# Designing a nanobody against a LysM domain protein

The target is a LysM peptidoglycan-binding domain-containing protein from Streptomycetaceae.

Target sequence: MTDYSNPNTRLTAPAYAWSVTLTRGPLKNGINPSRDCTGSYAAQPGDTVGTLLDGIKTWYSRQYNVPLQDVVLVRYSLREK

Starting nanobody, numbered sequentially along the chain: QVQLQESGGGLVQAGGSLRLSCTTSGRIDSDYLLSWFRQAPGEEREFVGAIGWGTGRTYYADSVKGRFTISRDNAKNTFYLQMNSLKTEDTAVYYCAARRNDFDWDSGRRFTYWGQGTQVTVSS

Folding the sequences together gives this model.
């Protein structure tokens, strides 16, 4: 079983199903809300688990106009398609 | 279009160090992934490492982890590969590459921009 907890693990399958739990910035009133996102990804040469997660965070930052430093990945999973 | 130019290649003795540079033609957006690859004669191109331009996070192939370090200088539109404890098996043409780390709903193949390559030769 491939260890997807290591960000340096190479993405060797052609495509992956991913799911992530993200928070949308700093706590307000002691609350740290989370959001679940899912999708699929066609792997490219040189991709690792870490490069995929960076792409997801970068996409989220742009999509929701959240500074990249405020996007926190709480948990994730990957599955080969 | 992004144009990339590697520099810093050369001849070095085993155990030595060398720093490669890759300069881009202009400012790179934060959603780019910058990478180093290498290719020895008769072999497939091999991933060496990468840096997420916006996050600053780095990733390395097992064969170079602990010996090679990638860094960036945003002000100079340049990223680097510091190679320490070099071995003869590190001999290759080293290429830098850049692509968008794009996650559209239609995430097809991203266009990758490649440098021309710089030769690194490690002698025993």

Every structure and every effect on binding described here comes from computation, not from experiment.

Round 1. A first look at Tyr59Arg, in the binder's CDR2, predicts badly weakened binding. The tyrosine lies against target Pro7, Gly50, Thr51 and Asp54, and hydrogen-bonds to Asp54 and the Gly50 backbone. With arginine there is no reliable bound structure, perhaps because a flexible, charged chain cannot stand in for a flat ring.

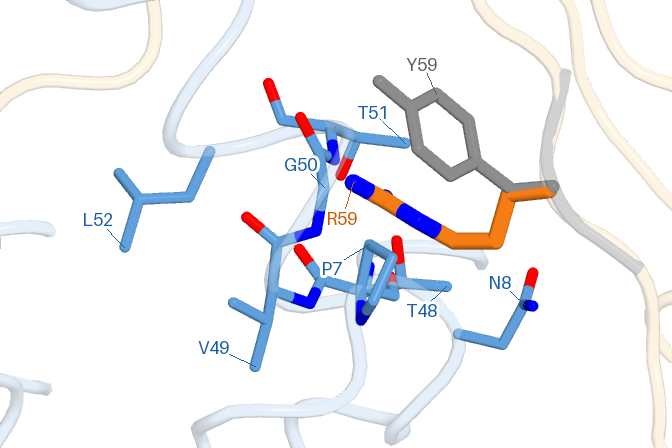
Tyr59Arg laid onto the earlier pose, with the old side chain gray, the new one orange, and target residues including Pro7, Gly50 and Thr51 blue. Each close-up shows one of several predicted models, with close polar atoms joined by dashes; only those that persist from model to model count as bonds in the text.

Round 2. The Phe103Tyr variant, changed in CDR3, is predicted to be a weaker binder than the parent sequence. Phenylalanine nestles among target Tyr41, Leu52, Gly55, Ile56 and Trp59. Tyrosine loses Leu52 and Ile56, and binder Arg110 loses its hydrogen bond to target Tyr41. This largely nonpolar pocket probably accommodates a hydroxyl poorly.

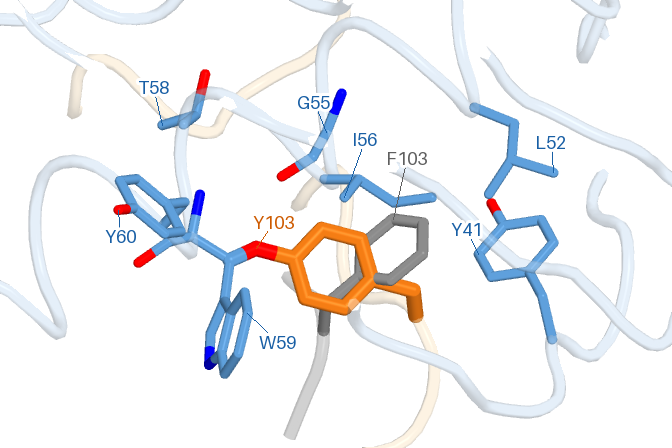
Phe103Tyr with target residues including Tyr41, Leu52, Ile56 and Trp59.

Round 3. Looking at Leu33Phe in CDR1, the computed verdict is strongly unfavorable. Leucine rests on target Thr51, whereas the phenylalanine variant cannot be placed on the target with confidence. The ring may need more room than this spot offers.

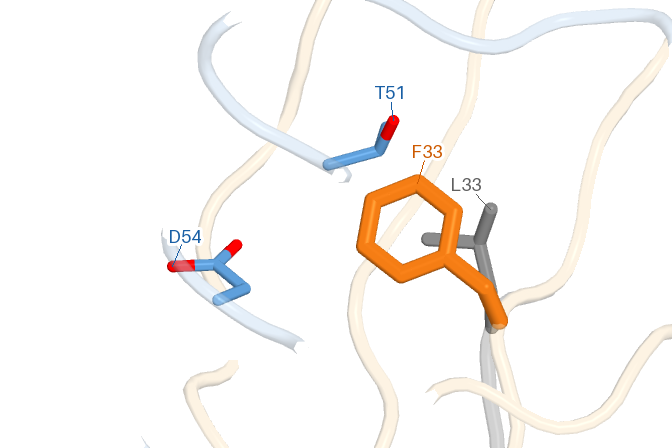
Leu33Phe beside target Thr51 and Asp54.

Round 4. Ser30Gly, also in CDR1, is compared with the parent sequence, and its predicted binding is far worse. Serine only grazes target Thr58 and Arg62, yet glycine leaves no dependable model of the complex. Such light contacts do not explain the loss, though glycine might make the loop too flexible.

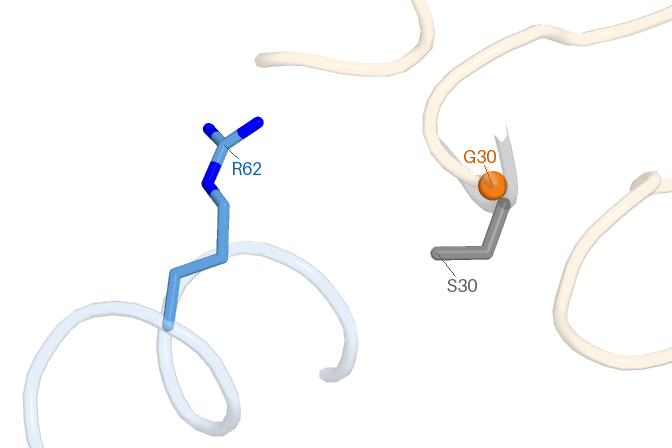
Ser30Gly near target Arg62.

Round 5. Asn101Tyr in CDR3 seems, in the model, to help binding. Asparagine hydrogen-bonds to the backbone of target Thr51, while tyrosine lies against Asp54 and Gly55 on the target's helix. Glycine leaves a flat patch that a ring can cover, which may outweigh losing both that bond and the one from binder Arg110 to target Tyr41. The replacement joins the parent sequence.

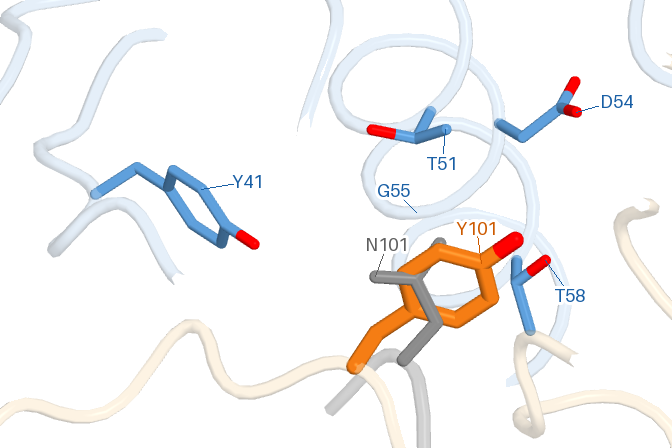
Asn101Tyr with target residues including Thr51, Asp54 and Gly55.

Round 6. The Arg57Ser variant, changed in CDR2, is expected to bind more strongly than the parent sequence. Arginine touches target Asp54 but also brings its positive charge close to target Lys57. Serine hardly reaches Asp54, so the gain plausibly comes from relieving that repulsion. It is carried forward with Tyr101.

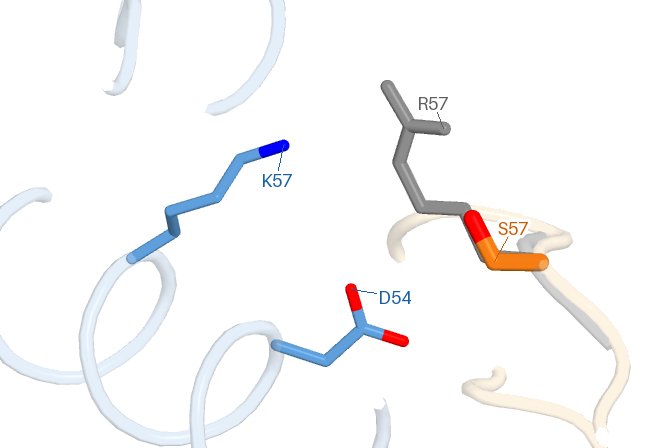
Arg57Ser beside target Asp54 and Lys57.

Round 7. For Leu33Arg/Tyr59Phe/Phe103Leu, spanning all three CDRs, the predicted verdict is strongly unfavorable. Binder Arg33 gains a salt bridge to target Asp47 and a hydrogen bond to target Thr51, and binder Tyr101 bonds to target Asp54. However, Phe59 loses both of the tyrosine's hydrogen bonds and its contact with target Pro7. Leu103 gives up target Leu52 and Gly55 while picking up Trp59, and binder Phe47 leaves target Thr48. The missing hydroxyl is a reasonable suspect, but no replacement can be blamed alone.

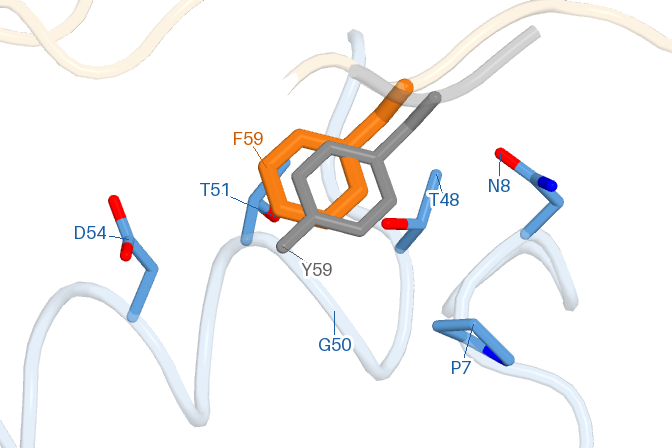
Tyr59Phe with target residues including Pro7, Gly50, Thr51 and Asp54.

Round 8. Set against the parent sequence, Ser30Asp has about the same computed binding. The CDR1 serine brushes target Thr58 and Leu68, and aspartate makes fuller contact with Leu68. A carboxylate presumably gains little from a nonpolar neighbor, and serine stays.

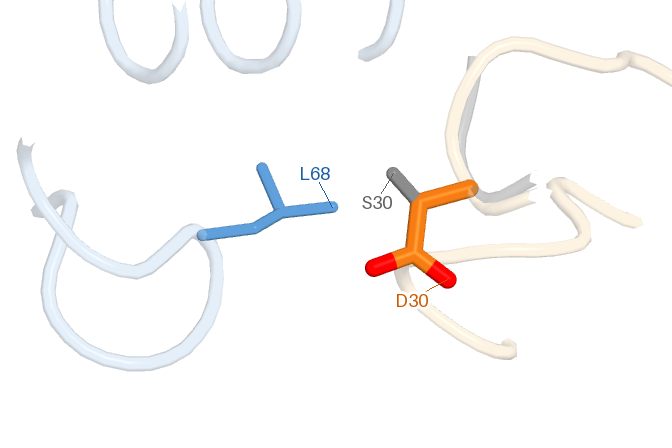
Ser30Asp next to target Leu68.

Round 9. On a quick pass, Ser30Asn is predicted to be binding-neutral. Asparagine also settles against target Leu68, which serine only skims. Since the acid and the amide fare alike, charge seems to matter little here, and the parent sequence is unchanged.

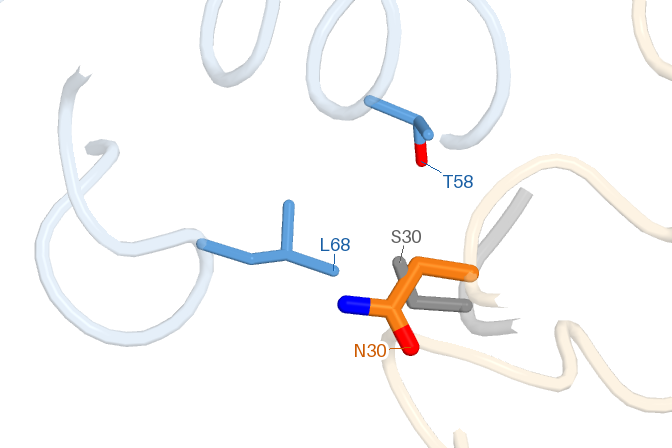
Ser30Asn with target Thr58 and Leu68.

Round 10. The Gly54Thr variant, changed in CDR2, is modelled as a far weaker binder than the parent sequence. Threonine turns a glancing contact with target Leu68 into a closer one, so the contacts do not account for the result. The loop may need a backbone shape that glycine adopts more easily.

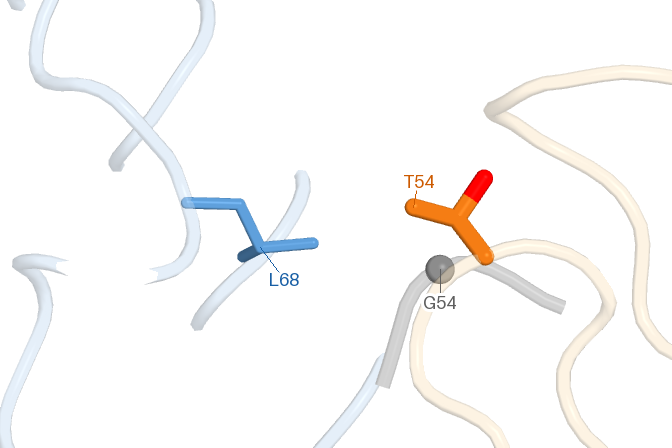
Gly54Thr beside target Leu68.

Round 11. Looking at Ala50Leu/Ser57Arg/Arg100Met, the computed verdict is heavily unfavorable. In CDR2, Leu50 presses on target Gly46 and Thr51, where alanine only grazes the latter, and Arg57 forms a salt bridge with target Asp54. In CDR3, Met100 removes a positive charge near target Arg62 but finds no lasting partner. Binder Tyr59 gains target Thr48, while binder Leu33, Phe37 and Phe47 lose target Thr51, Gly46 and Arg10, respectively. Added bulk may push these neighbors away, although the three effects cannot be separated.

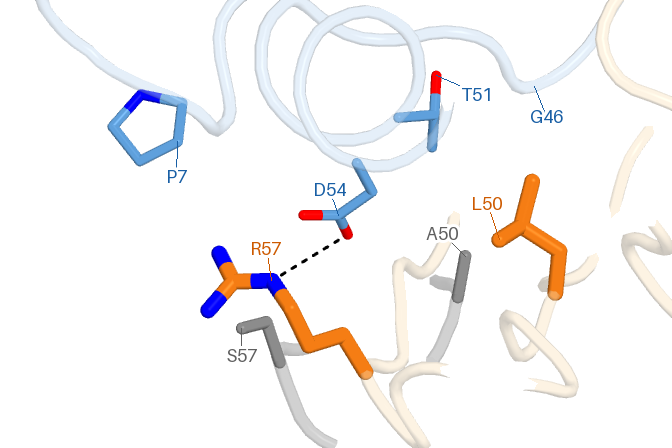
Ser57Arg and Ala50Leu with target Pro7, Gly46, Thr51 and Asp54.

Round 12. Thr55Ala in CDR2 is weighed against the parent sequence, and its predicted binding is much worse. Threonine hydrogen-bonds to target Asp54 and touches both Asp54 and Leu68, while alanine holds neither. Binder Trp53 gains contact with target Asp54 and Gly55, and binder Tyr101 loses Asp54. The new packing apparently cannot make up for the threonine.

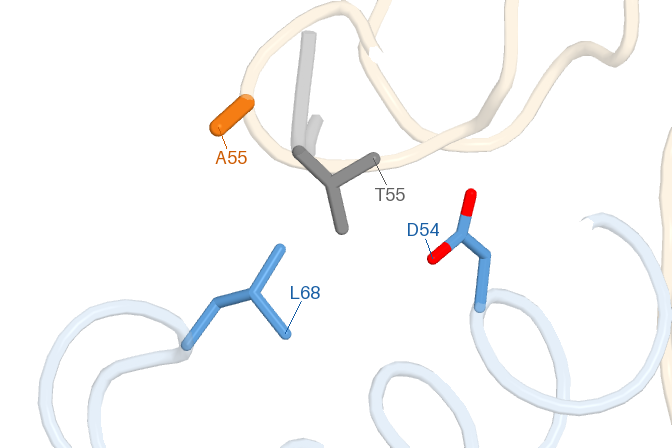
Thr55Ala with target Asp54 and Leu68.

Round 13. Asp31Ser/Thr55Gly/Phe103Val, one replacement in each CDR, is predicted to hurt binding severely. Binder Ser31 loses the salt bridge to target Arg62, and glycine at binder position 55 lets go of target Asp54 and Leu68. The short Val103 touches target Tyr41 and Trp59 but misses Leu52, Gly55 and Ile56. All three could contribute, and round 12 suggests that losing the threonine is costly by itself.

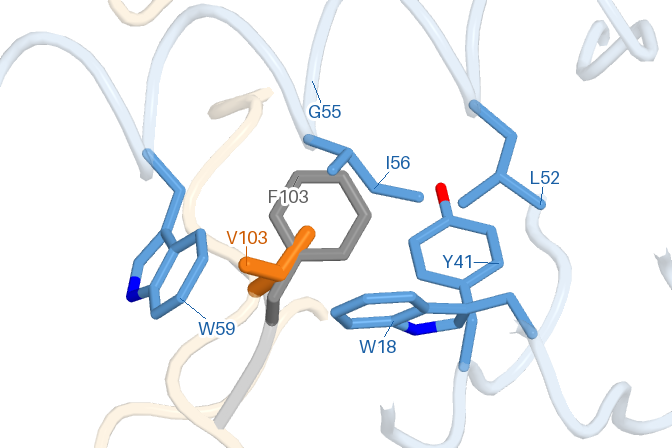
Phe103Val among target Trp18, Tyr41, Leu52, Gly55, Ile56 and Trp59.

Round 14. The Tyr101Pro variant is expected to be a weaker binder than the parent sequence. The CDR3 tyrosine now spans target Asp54, Gly55 and Thr58, and proline keeps only Gly55. This fits the idea that a broad ring is useful on the helix, though proline may also distort the loop.

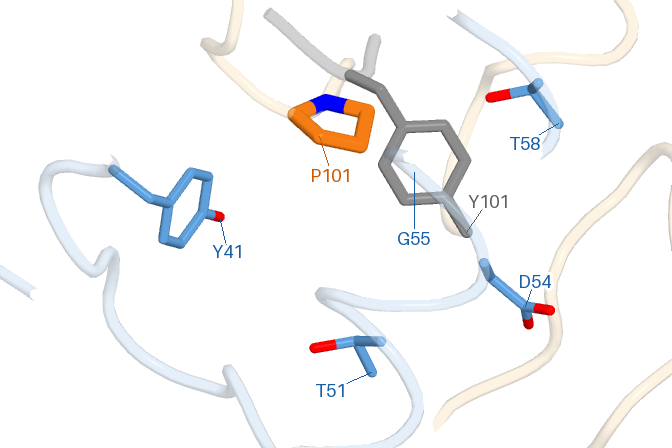
Tyr101Pro with target residues including Asp54, Gly55 and Thr58.

Round 15. For Thr58Asn in CDR2, the modelled verdict is unfavorable. Both side chains make only faint contact with target Asn8, and binder Arg110 gains a contact with target Ala42. Nothing in these contacts explains the decline.

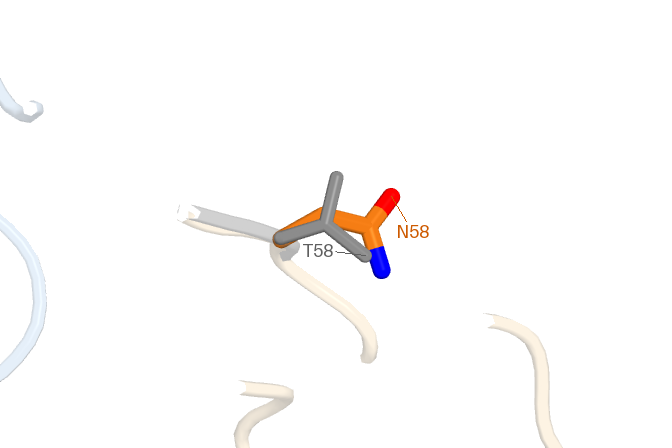
Thr58Asn, with no target residue near enough to be drawn.

Round 16. Compared with the parent sequence, Tyr59Glu has far worse predicted binding. The tyrosine's packing and two hydrogen bonds give way to a complex that cannot be modelled reliably. Glutamate would put a negative charge near target Asp54, but arginine also fares badly here, so losing the ring and its hydroxyl is the likelier shared cause.

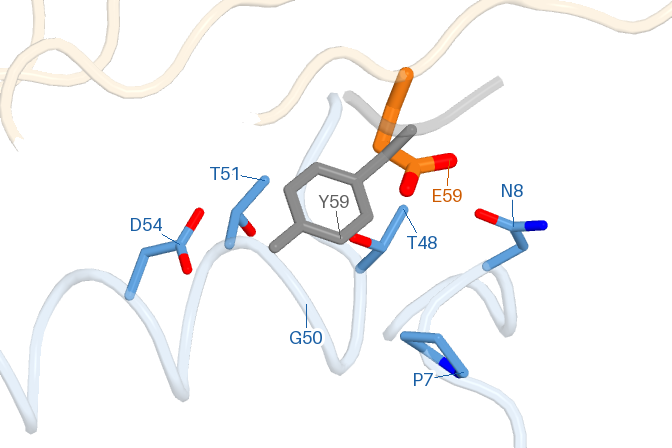
Tyr59Glu with target residues including Pro7, Gly50, Thr51 and Asp54.

Round 17. A quick look at Ser57Asn predicts essentially no change in binding. Asparagine leans on target Asp54 and hydrogen-bonds to it, where serine scarcely makes contact. The bond may only repay the cost of displacing water, and both neutral residues avoid repelling target Lys57. Serine is retained.

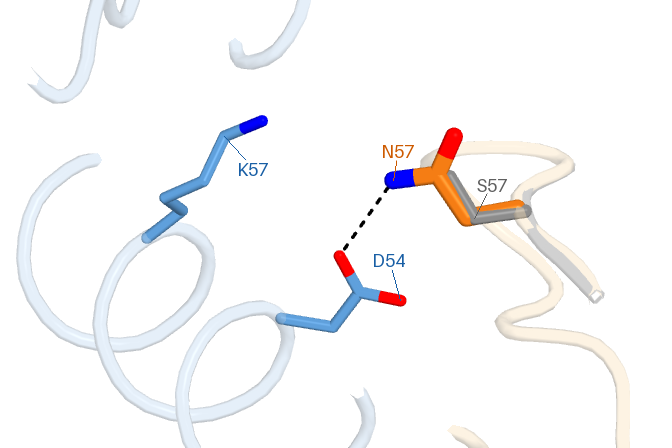
Ser57Asn beside target Asp54 and Lys57.

Round 18. The Leu33Lys variant is computed to be a much weaker binder than the parent sequence. Leucine sits against target Thr51, while lysine yields no trustworthy bound arrangement, even with target Asp47 nearby. Together with the phenylalanine and arginine variants, this suggests that long or bulky side chains fit this CDR1 position poorly.

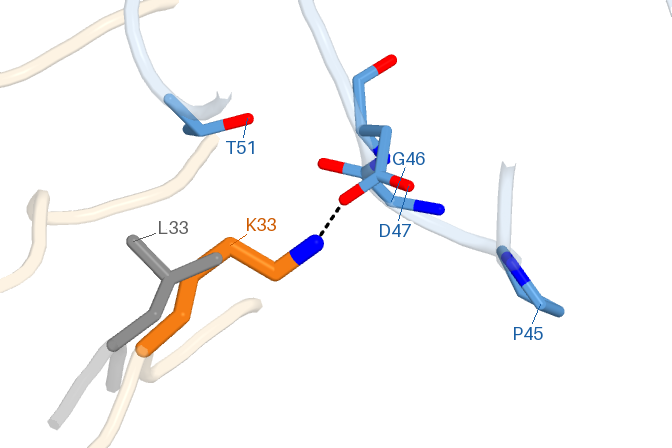
Leu33Lys near target Pro45, Gly46, Asp47 and Thr51.

Round 19. Looking at Leu33Ser/Gly52Ser/Gly108Ser, the predicted verdict is favorable. In CDR1, Ser33 eases away from target Thr51. In CDR2, Ser52 contacts and hydrogen-bonds to target Asp54, which glycine hardly reaches. CDR3 position 108 has no stable target contact before or after. Elsewhere, binder Arg99 and Tyr101 gain hydrogen bonds to the backbones of target Pro45 and Thr51, respectively, though Tyr101 comes off target Asp54. Binder Arg100 bonds through its backbone to target Gln44, and its charge is no longer close to target Arg62. A smaller residue at 33 may let CDR3 settle while Ser52 adds a polar anchor, but no replacement is tested alone. All three are kept.

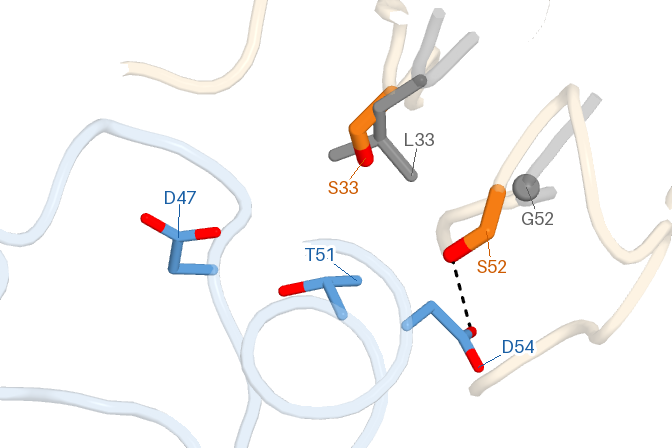
Gly52Ser and Leu33Ser with target Asp47, Thr51 and Asp54.

The best design overall is the one from round 19. It carries Leu33Ser/Gly52Ser/Arg57Ser/Asn101Tyr/Gly108Ser, has a confidently modelled interface, and is predicted to bind far better than the starting nanobody.

Final sequence: QVQLQESGGGLVQAGGSLRLSCTTSGRIDSDYSLSWFRQAPGEEREFVGAISWGTGSTYYADSVKGRFTISRDNAKNTFYLQMNSLKTEDTAVYYCAARRYDFDWDSSRRFTYWGQGTQVTVSS

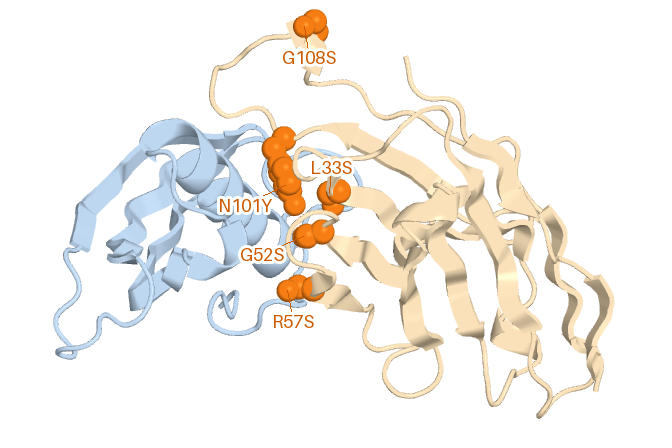
The whole final complex, with the target pale blue, the binder pale orange, and side chains that differ from the start as orange spheres.

The predictions favor a binder that covers the target's helix from Gly50 to Trp59 with three aromatic side chains. Binder position 59 does best with tyrosine, whose ring packs while its hydroxyl forms hydrogen bonds. Position 103 prefers phenylalanine for the nonpolar pocket around target Tyr41, Leu52 and Ile56, and position 101 prefers tyrosine over target Gly55.

Around target Asp54, the favored partners are small, neutral hydrogen-bond donors: threonine at binder position 55, serine or asparagine at 57, and possibly serine at 52. Serine at 33 has the same qualified support as at 52, since both arrive in one group. The final model also holds salt bridges from binder Asp31 to target Arg62 and from binder Arg99 to target Asp47, with framework Phe37 and Phe47 against the target loop around Gly46. None of those four is tested in isolation.

The predictions argue against long or bulky residues at binder position 33, a charge of either sign at 59, arginine at 57 and a hydroxyl at 103. They also favor keeping Gly54 and Thr58 in the binder and avoiding glycine at 30, even though these positions make little contact with the target.